Nanobody design against a putative large membrane protein from Streptomyces

Target, a putative large membrane protein from an unclassified Streptomyces (possibly one domain of it): MRGRPFSGVNSRRYAWAEHQAQDMISAIVDAAADLAEHCLAQRDPRGALWAATKGLDAAPEMENLYRVLFRTYAALGDYDALERAAQKLDTLNMELGVDMEESTAEILAQLSKSA

Starting binder, a 126-residue nanobody (VHH): QVQLVESGGGPVEAGGSLRLSCAASGRSFRFYAMAWFRQAPGKEREFLSVLNIYTRKTSIADSVKGRFTMSRDPAKITVYLQMNGLKPEDTAVYYCAASGEPLDLDYIRPGQFADWGQGTQVTVSS

Backbone model:
């Protein structure tokens, strides 16, 4: 008879799989942020763009990746893309019911001086 | 540069309401905060309200708290000042101002704002 033990085992397997998937996404985001920061430090904004974009593909709501993305577009001189990214984050935050972090807003203010 | 255009002013009877609008032009990432000030004849410019464009944190002057509220249009950089329970002493030119620099929202002064609108007159009759 496998009903109850099987159901409990299946539930534990589902919880395990969901936990592992979340760990993978977090690891991808952390690696993407680290790589993008490294690329910017090496004056490789195209590499930073690739890394930040891959991180956002995995977790589109991660504001730390947007911070790197903004700096990356500024380094490329692509202020139209910077504007579109800022508007996208603003819209996403509104949909999620959260406010933009002060550190993110300060980065945008600093970058506006270069525009 | 940033251009600010106020609208919605005019004559109103005491106890009435008005909604002021300030439309900002330019790229949205150039704005950190927008504010409302007013200036009555013979007086210095008075702070009314400030809003951080992205964090949406606000501060409002005690003199108008409960009567005035500030808000932002999420689709564009337009801020509003909803004014209720208007009194003759609210008669003034109302100004919109913008800063691209971080501000301490607890200490707001006109000199912190680089960009100003031309103002809109609000006249409250008895």
């Amino acid at each position: 008879m496998r009903g109850r033990p099987f159901s409990g085992v299946n539930s534990r397997r589902y919880a395990w799989a969901e936990h592992q998937a979340q760990d993978m996404i977090s690891a991808i985001v952390d690696a993407a942020a680290d790589l993008a920061e490294h690329c910017l430090a090496q004056r490789d904004p195209r590499g930073a763009l690739w890394a930040a974009t891959k991180g956002l593909d995995a977790a589109p709501e991660m504001e730390n990746l947007y911070r790197v993305l903004f700096r990356t577009y500024a380094a490329l001189g692509d202020y139209d893309a910077l504007e579109r990214a800022a508007q996208k984050l603003d819209t996403l935050n509104m949909e999620l019911g959260v406010d933009m972090e002060e550190s993110t807003a300060e980065i945008l203010a600093q970058l506006s001086k270069s525009a | 540069q940033v251009q600010l255009v106020e609208s919605g002013g005019g004559p109103v009877e005491a106890g009435g309401s008005l909604r002021l609008s300030c439309a900002a032009s330019g790229r949205s990432f150039r704005f950190y905060a927008m504010a409302w000030f007013r200036q009555a004849p013979g007086k210095e410019r008075e702070f009314l309200s400030v809003l951080n464009i992205y964090t949406r944190k606000t501060s409002i002057a005690d003199s108008v708290k409960g009567r005035f509220t500030m808000s932002r249009d999420p689709a564009k950089i337009t801020v509003y000042l909803q004014m209720n329970g208007l009194k003759p002493e609210d008669t003034a030119v109302y100004y919109c101002a913008a800063s691209g620099e971080p501000l301490d929202l607890d200490y707001i002064r006109p000199g912190q704002f680089a960009d100003w609108g031309q103002g809109t007159q609000v006249t409250v009759s008895s």

The site was mostly helical, spanning target Tyr79 to Ala115, with a loop around Met100. Acidic target residues such as Glu83, Asp90 and Glu102 lay among nonpolar ones such as Leu82, Ala105 and Leu108. Numbering is sequential along each chain and follows no antibody scheme.

At the start, the binder's first binding loop, CDR1, laid Phe29 against target Tyr79, Leu82, Leu108 and their neighbours. CDR2 reached target Asp90, Met100 and Glu102, while CDR3 met target Glu106, Ala109 and Lys113. All structures and effects here were computed predictions, and none was measured. Each trial edited the best design so far, called the baseline.

Trial 1. The outcome of histidine in place of binder Tyr54 and valine in place of Pro102 was a predicted gain in binding over the starting design. In CDR2, the smaller ring kept tyrosine's packing against target Met100 and Leu108 but exchanged Asp90 for Ala105. In CDR3, valine stayed against target Glu106 and left Ala109. Binder Tyr32 also lost target Glu106, and binder Lys57 lost its salt bridge to target Glu102. These contacts did not readily explain the gain, and neither edit could be credited alone. Both entered the baseline.

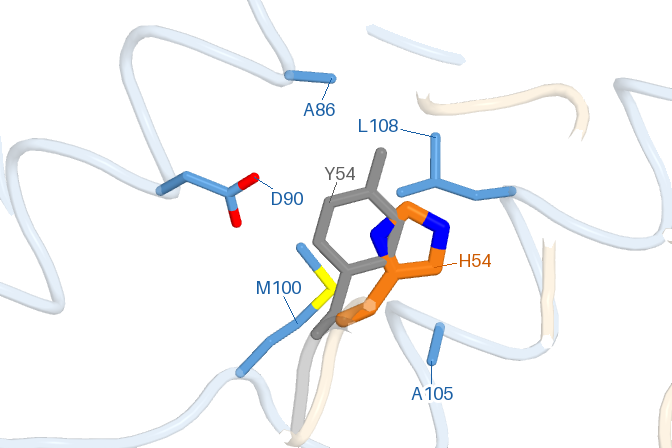
Histidine (orange) in place of binder Tyr54 (gray), with target Ala86, Asp90, Met100, Ala105 and Leu108 in blue. Throughout, dashed lines are the polar contacts of just the one model drawn; the description keeps to bonds found in a majority of the models.

Trial 2. The takeaway for valine in place of binder His54 was that predicted binding deteriorated sharply. Histidine had rested against target Met100, Ala105 and Leu108, whereas the valine variant could not be placed reliably on the target. A short, branched side chain probably could not cover this surface as a flat ring did. The baseline kept histidine.

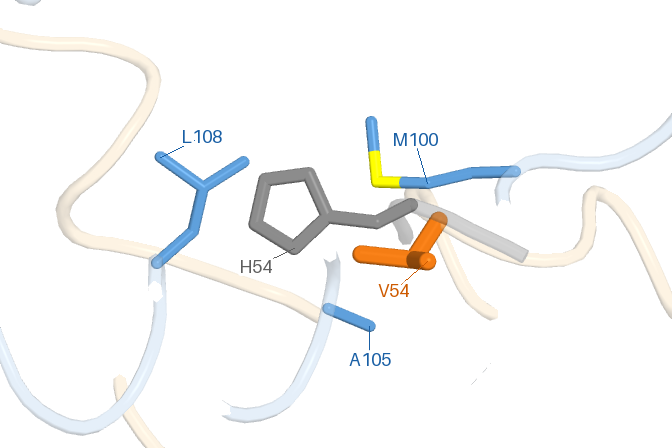
Valine in place of binder His54, with target Met100, Ala105 and Leu108.

Trial 3. Asparagine in place of Arg30 and lysine in place of Val102 on the binder: predicted binding was far down against the baseline. Arg30 in CDR1 had touched target Ser112 and Ala115, and Val102 had touched target Glu106. Lysine might seem a natural partner for that glutamate, but no dependable bound arrangement emerged, so the loss could not be traced to either edit. Both were dropped.

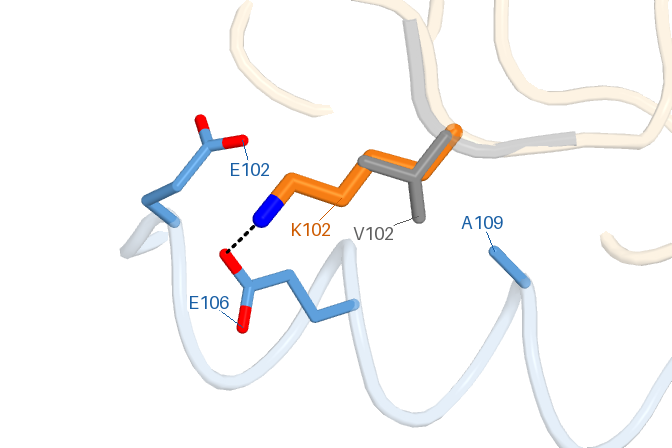
Lysine in place of binder Val102, with target Glu102, Glu106 and Ala109.

Trial 4. The outcome of leucine in place of binder Arg30 and threonine in place of Arg56 was a gain in modelled binding. Where arginine had lain against target Ser112 and Ala115, leucine packed against Leu82 and Glu83 and made backbone hydrogen bonds to Glu83 and Ser112. Binder Phe29 shifted from target Tyr79 and Leu82 to Ala86, Gln87 and Asp90, and binder Ser28 lost a hydrogen bond to target Glu83. In CDR2, position 56 only grazed the target before and after. A nonpolar leucine beside target Leu82 may have seated CDR1 better, though the edits were not tested separately. Both were carried forward.

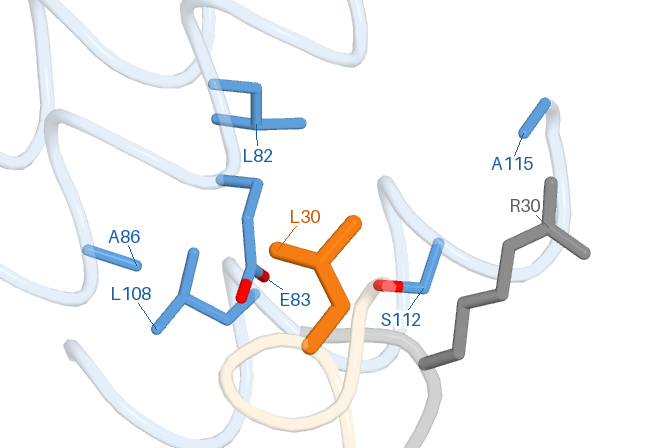
Leucine in place of binder Arg30, with target Leu82, Glu83, Ala86, Leu108, Ser112 and Ala115.

Trial 5. For aspartate in place of binder Ser28 and tyrosine in place of Ile53, the takeaway was that predicted binding fell steeply. Ser28 had only brushed target Glu83, as had Ile53 target Asp90, and the variant's position on the target was uncertain. Aspartate may have been repelled by the nearby glutamate, or tyrosine may have crowded CDR2. Neither edit was kept.

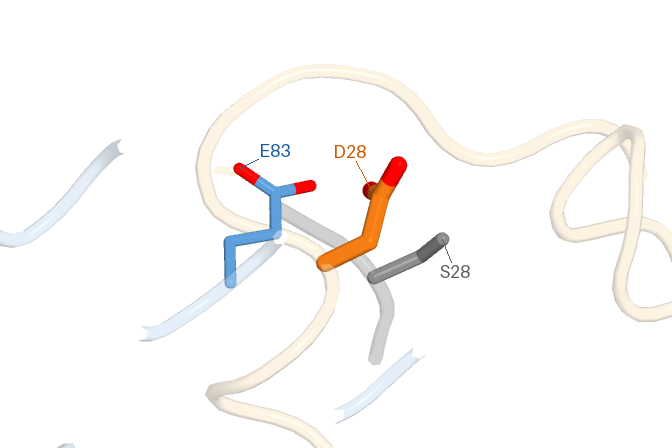
Aspartate in place of binder Ser28, with target Glu83.

Trial 6. Arginine in place of Ser28 and alanine in place of Phe29 on the binder: computed binding was far below the baseline. Ser28 had made little contact, but Phe29 had lain along target Glu83, Ala86, Gln87 and Asp90. The variant gave no trustworthy complex. Losing the ring's broad packing surface was a plausible cause, although the arginine could also have contributed. The baseline stood.

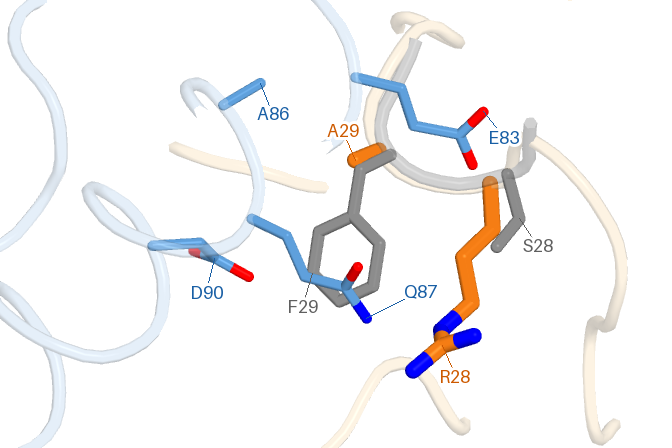
Alanine in place of binder Phe29 and arginine in place of Ser28, with target Glu83, Ala86, Gln87 and Asp90.

Trial 7. The outcome of alanine in place of binder Asn52 was a large predicted gain in binding. This CDR2 asparagine had hydrogen-bonded to target Glu102, while alanine made no consistent contact. Nearby, binder His54 gained packing and a hydrogen bond with target Asp90. Binder Leu30 reached target Leu108 but gave up its backbone hydrogen bonds, and binder Phe29 left target Ala86. The smaller side chain apparently let the loops settle into a better fit, worth more than the bonds lost. Polar groups must shed water to pair up, so a hydrogen bond is not always a net benefit. Ala52 joined the baseline.

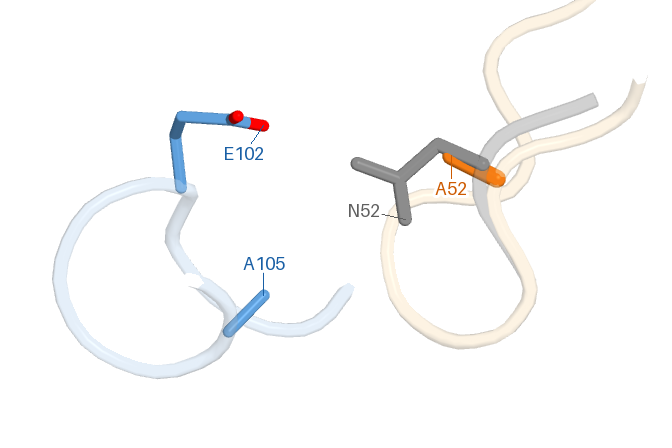
Alanine in place of binder Asn52, with target Glu102 and Ala105.

Trial 8. The takeaway for arginine in place of binder Thr56 and serine in place of Gly100 was that predicted binding held about steady. Threonine by now hydrogen-bonded to target Asp99. Arginine made a salt bridge there instead and also touched target Met94. In CDR3, serine skimmed target Ala109 just as glycine had. The cost of ordering a long, flexible side chain may have offset the charge pairing. Neither edit was adopted.

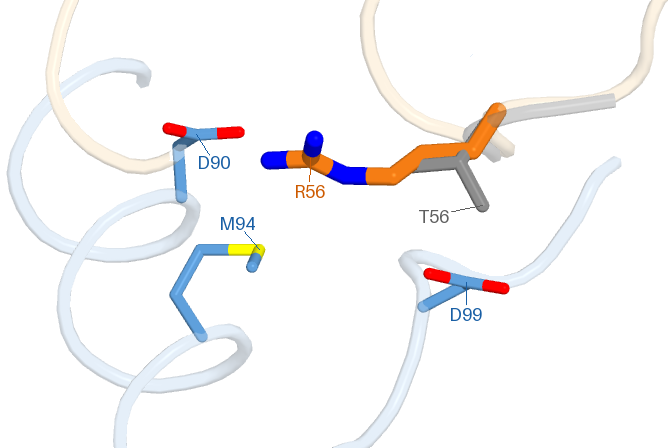
Arginine in place of binder Thr56, with target Asp90, Met94 and Asp99.

Trial 9. Glycine in place of Phe29 and tryptophan in place of Gly100 on the binder: modelled binding was sharply down against the baseline. Gly29 retained the backbone hydrogen bond to target Glu83 but lost the ring's packing against Glu83, Gln87 and Asp90. Tryptophan, despite its size, scarcely met target Ala109. New contacts from binder His54 to target Leu108 and binder Pro74 to target Met94 did not compensate. As in trial 6, the missing ring was the likely cause, but a second edit clouded the comparison. Both edits were discarded.

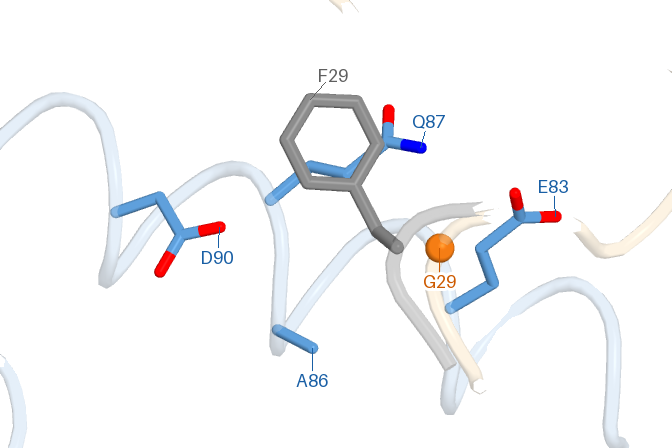
Glycine in place of binder Phe29, with target Glu83, Ala86, Gln87 and Asp90.

Trial 10. The outcome of alanine in place of binder Ser28 and threonine in place of Gly100 was a loss of predicted binding. Alanine, like serine, only brushed target Glu83. Threonine kept glycine's faint contact with target Ala109 and added an equally faint one with Ser112. Such small differences did not explain the loss. The baseline was unchanged.

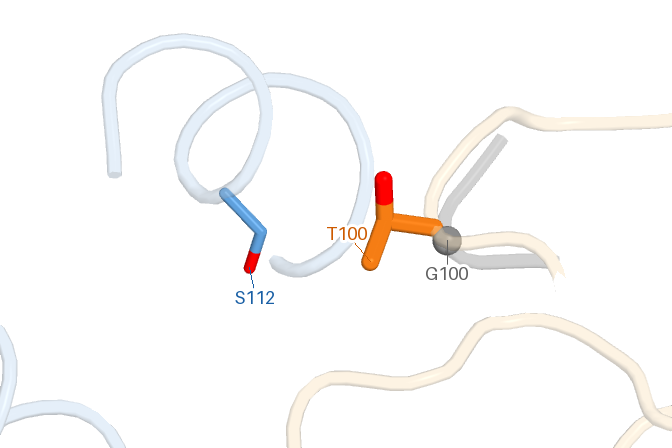
Threonine in place of binder Gly100, with target Ser112.

Trial 11. For arginine in place of binder Thr56 and threonine in place of Gly100, the takeaway was that computed binding stayed about level. Arginine replaced the hydrogen bond to target Asp99 with salt bridges to Asp90 and Asp99, while binder Thr100 hardly reached target Ala109. Added charge pairing again came with no net gain. The result also hinted that Ala28 lay behind the loss in trial 10, unless arginine was masking a cost of Thr100 here. Neither edit was retained.

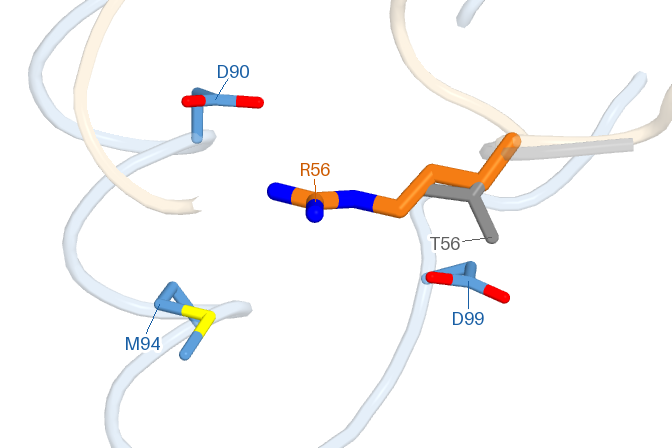
Arginine in place of binder Thr56, shown with target Asp90, Met94 and Asp99.

Trial 12. Tyrosine in place of Leu30 and phenylalanine in place of Tyr32 on the binder: predicted binding was far down against the baseline. Leucine had nestled among target Leu82, Glu83, Leu108 and Ser112, whereas Tyr30 reached only Ser112 and Ala115, much as arginine once had. Binder position 32 widened its contact from target Ala109 to include Ala105 and Leu108, but binder Phe29 lost target Gln87 and Asp90. New contacts from binder Thr55 and Thr56 to target Asp99, and binder Pro74 to target Met94, did not offset the loss. Tyrosine may have been too bulky for leucine's niche, though its effect was not isolated. Both edits were dropped.

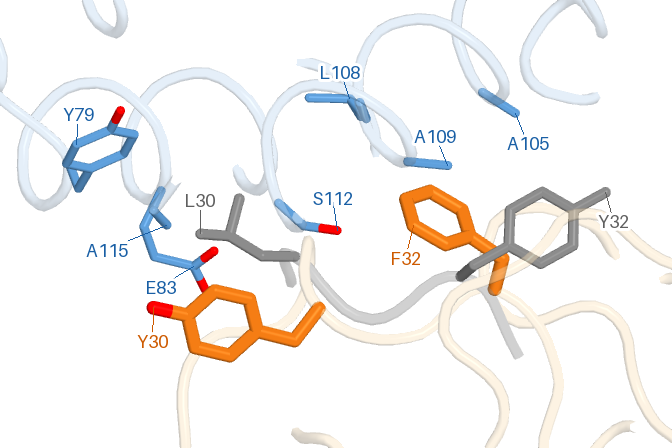
Tyrosine in place of binder Leu30 and phenylalanine in place of Tyr32, with target Tyr79, Glu83, Ala105, Leu108, Ala109, Ser112 and Ala115.

Trial 13. The outcome of threonine in place of binder Val102 was no real change in predicted binding. Both side chains leaned against target Glu106. Threonine has nearly the shape of valine, with a hydroxyl for one methyl group, so this contact seemed indifferent to a little added polarity. Valine stayed in the baseline.

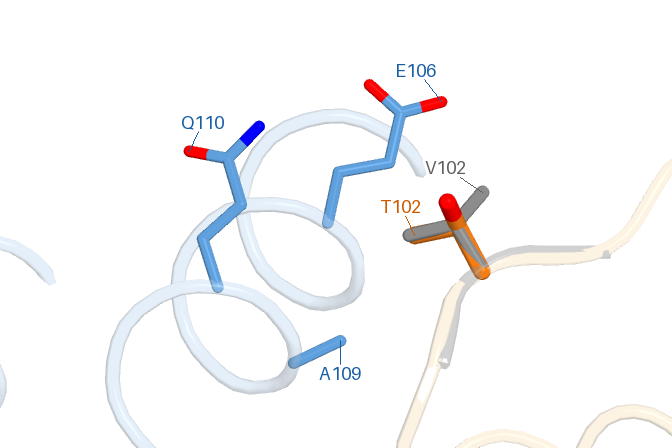
Threonine in place of binder Val102, with target Glu106, Ala109 and Gln110.

Trial 14. The takeaway for leucine in place of binder His54 was that modelled binding deteriorated severely. Histidine had packed against target Asp90 and Met100, hydrogen-bonding to the former and pairing backbone to backbone with the latter. With leucine, no reliable placement was found. Like valine in trial 2, leucine offered neither a flat ring nor a polar group, which suggested that nonpolar bulk alone did not suit this spot. Histidine was kept.

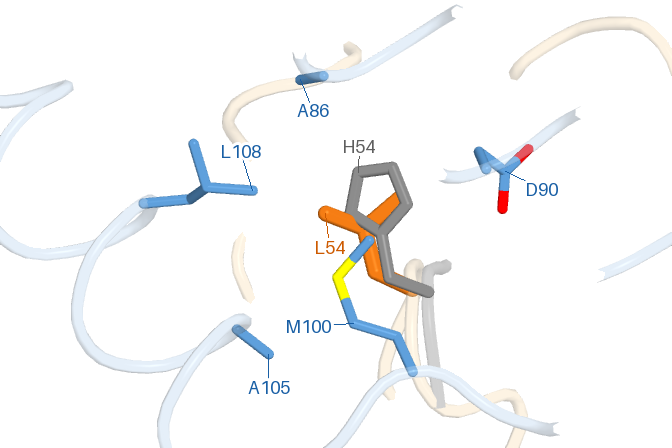
Leucine in place of binder His54, with target Ala86, Asp90, Met100, Ala105 and Leu108.

Trial 15. Glycine in place of His54 and threonine in place of Gly100 on the binder: predicted binding was far below the baseline. Gly54 preserved the backbone hydrogen bond with target Met100 but lost histidine's packing and its bond to Asp90. Binder Leu30 left target Leu82 and Glu83, and binder Tyr32 moved from target Ala109 to Ala105. Binder Thr100 now rested against target Ser112, and binder Thr55 and Thr56 gained contacts with target Asp99. Since Thr100 had been tolerated in trial 11, the missing histidine was the likelier cause. Neither edit was carried forward.

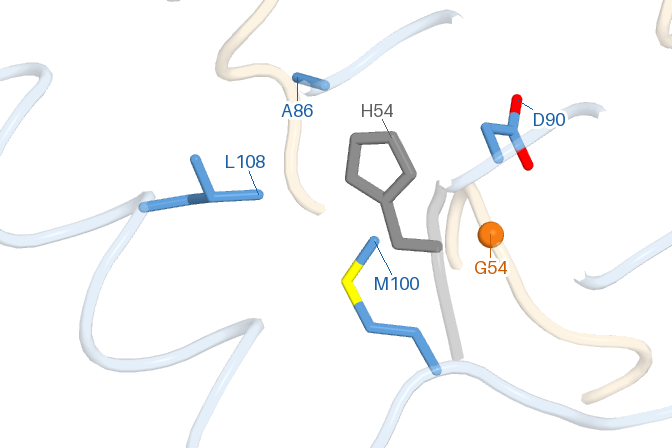
Glycine in place of binder His54, with target Ala86, Asp90, Met100 and Leu108.

The best design came from trial 7 and was predicted to bind far better than the start, with a confidently modelled interface. It carried leucine in place of Arg30, alanine in place of Asn52, histidine in place of Tyr54, threonine in place of Arg56 and valine in place of Pro102.

Final binder: QVQLVESGGGPVEAGGSLRLSCAASGRSFLFYAMAWFRQAPGKEREFLSVLAIHTTKTSIADSVKGRFTMSRDPAKITVYLQMNGLKPEDTAVYYCAASGEVLDLDYIRPGQFADWGQGTQVTVSS

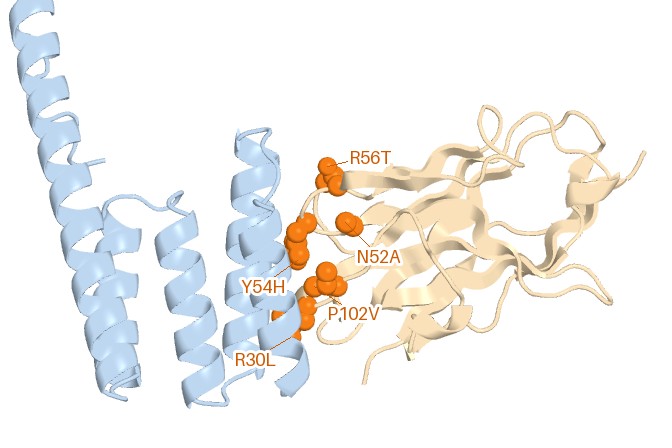
The whole final complex, with the target in pale blue, the binder in pale orange and the side chains that differ from the start as orange spheres.

Against this target, the predictions favored an interface carried by CDR1 and CDR2. In CDR1, they favored an aromatic Phe29 along the target helix from Glu83 to Asp90, and a medium-sized, nonpolar Leu30 against target Leu82 and Leu108, although both preferences came from paired edits. Single edits gave firmer evidence in CDR2. There the small Ala52 was preferred to asparagine, and the polar ring of His54, beside target Asp90 and Met100, was preferred to valine or leucine.

Binder Arg27 and framework Arg72 formed salt bridges to target Asp80 and Asp90, respectively, but were never varied. Binder position 56 appeared to accept threonine or arginine, position 102 accepted valine or threonine, and no design that enlarged binder Gly100 improved. The predictions argued against stripping the ring from binder position 29 or 54 and, less certainly, against tyrosine at 30 or replacing Ser28. Although the site was acidic, no trial that added positive charge improved predicted binding, which suggested that close fit mattered more than extra salt bridges.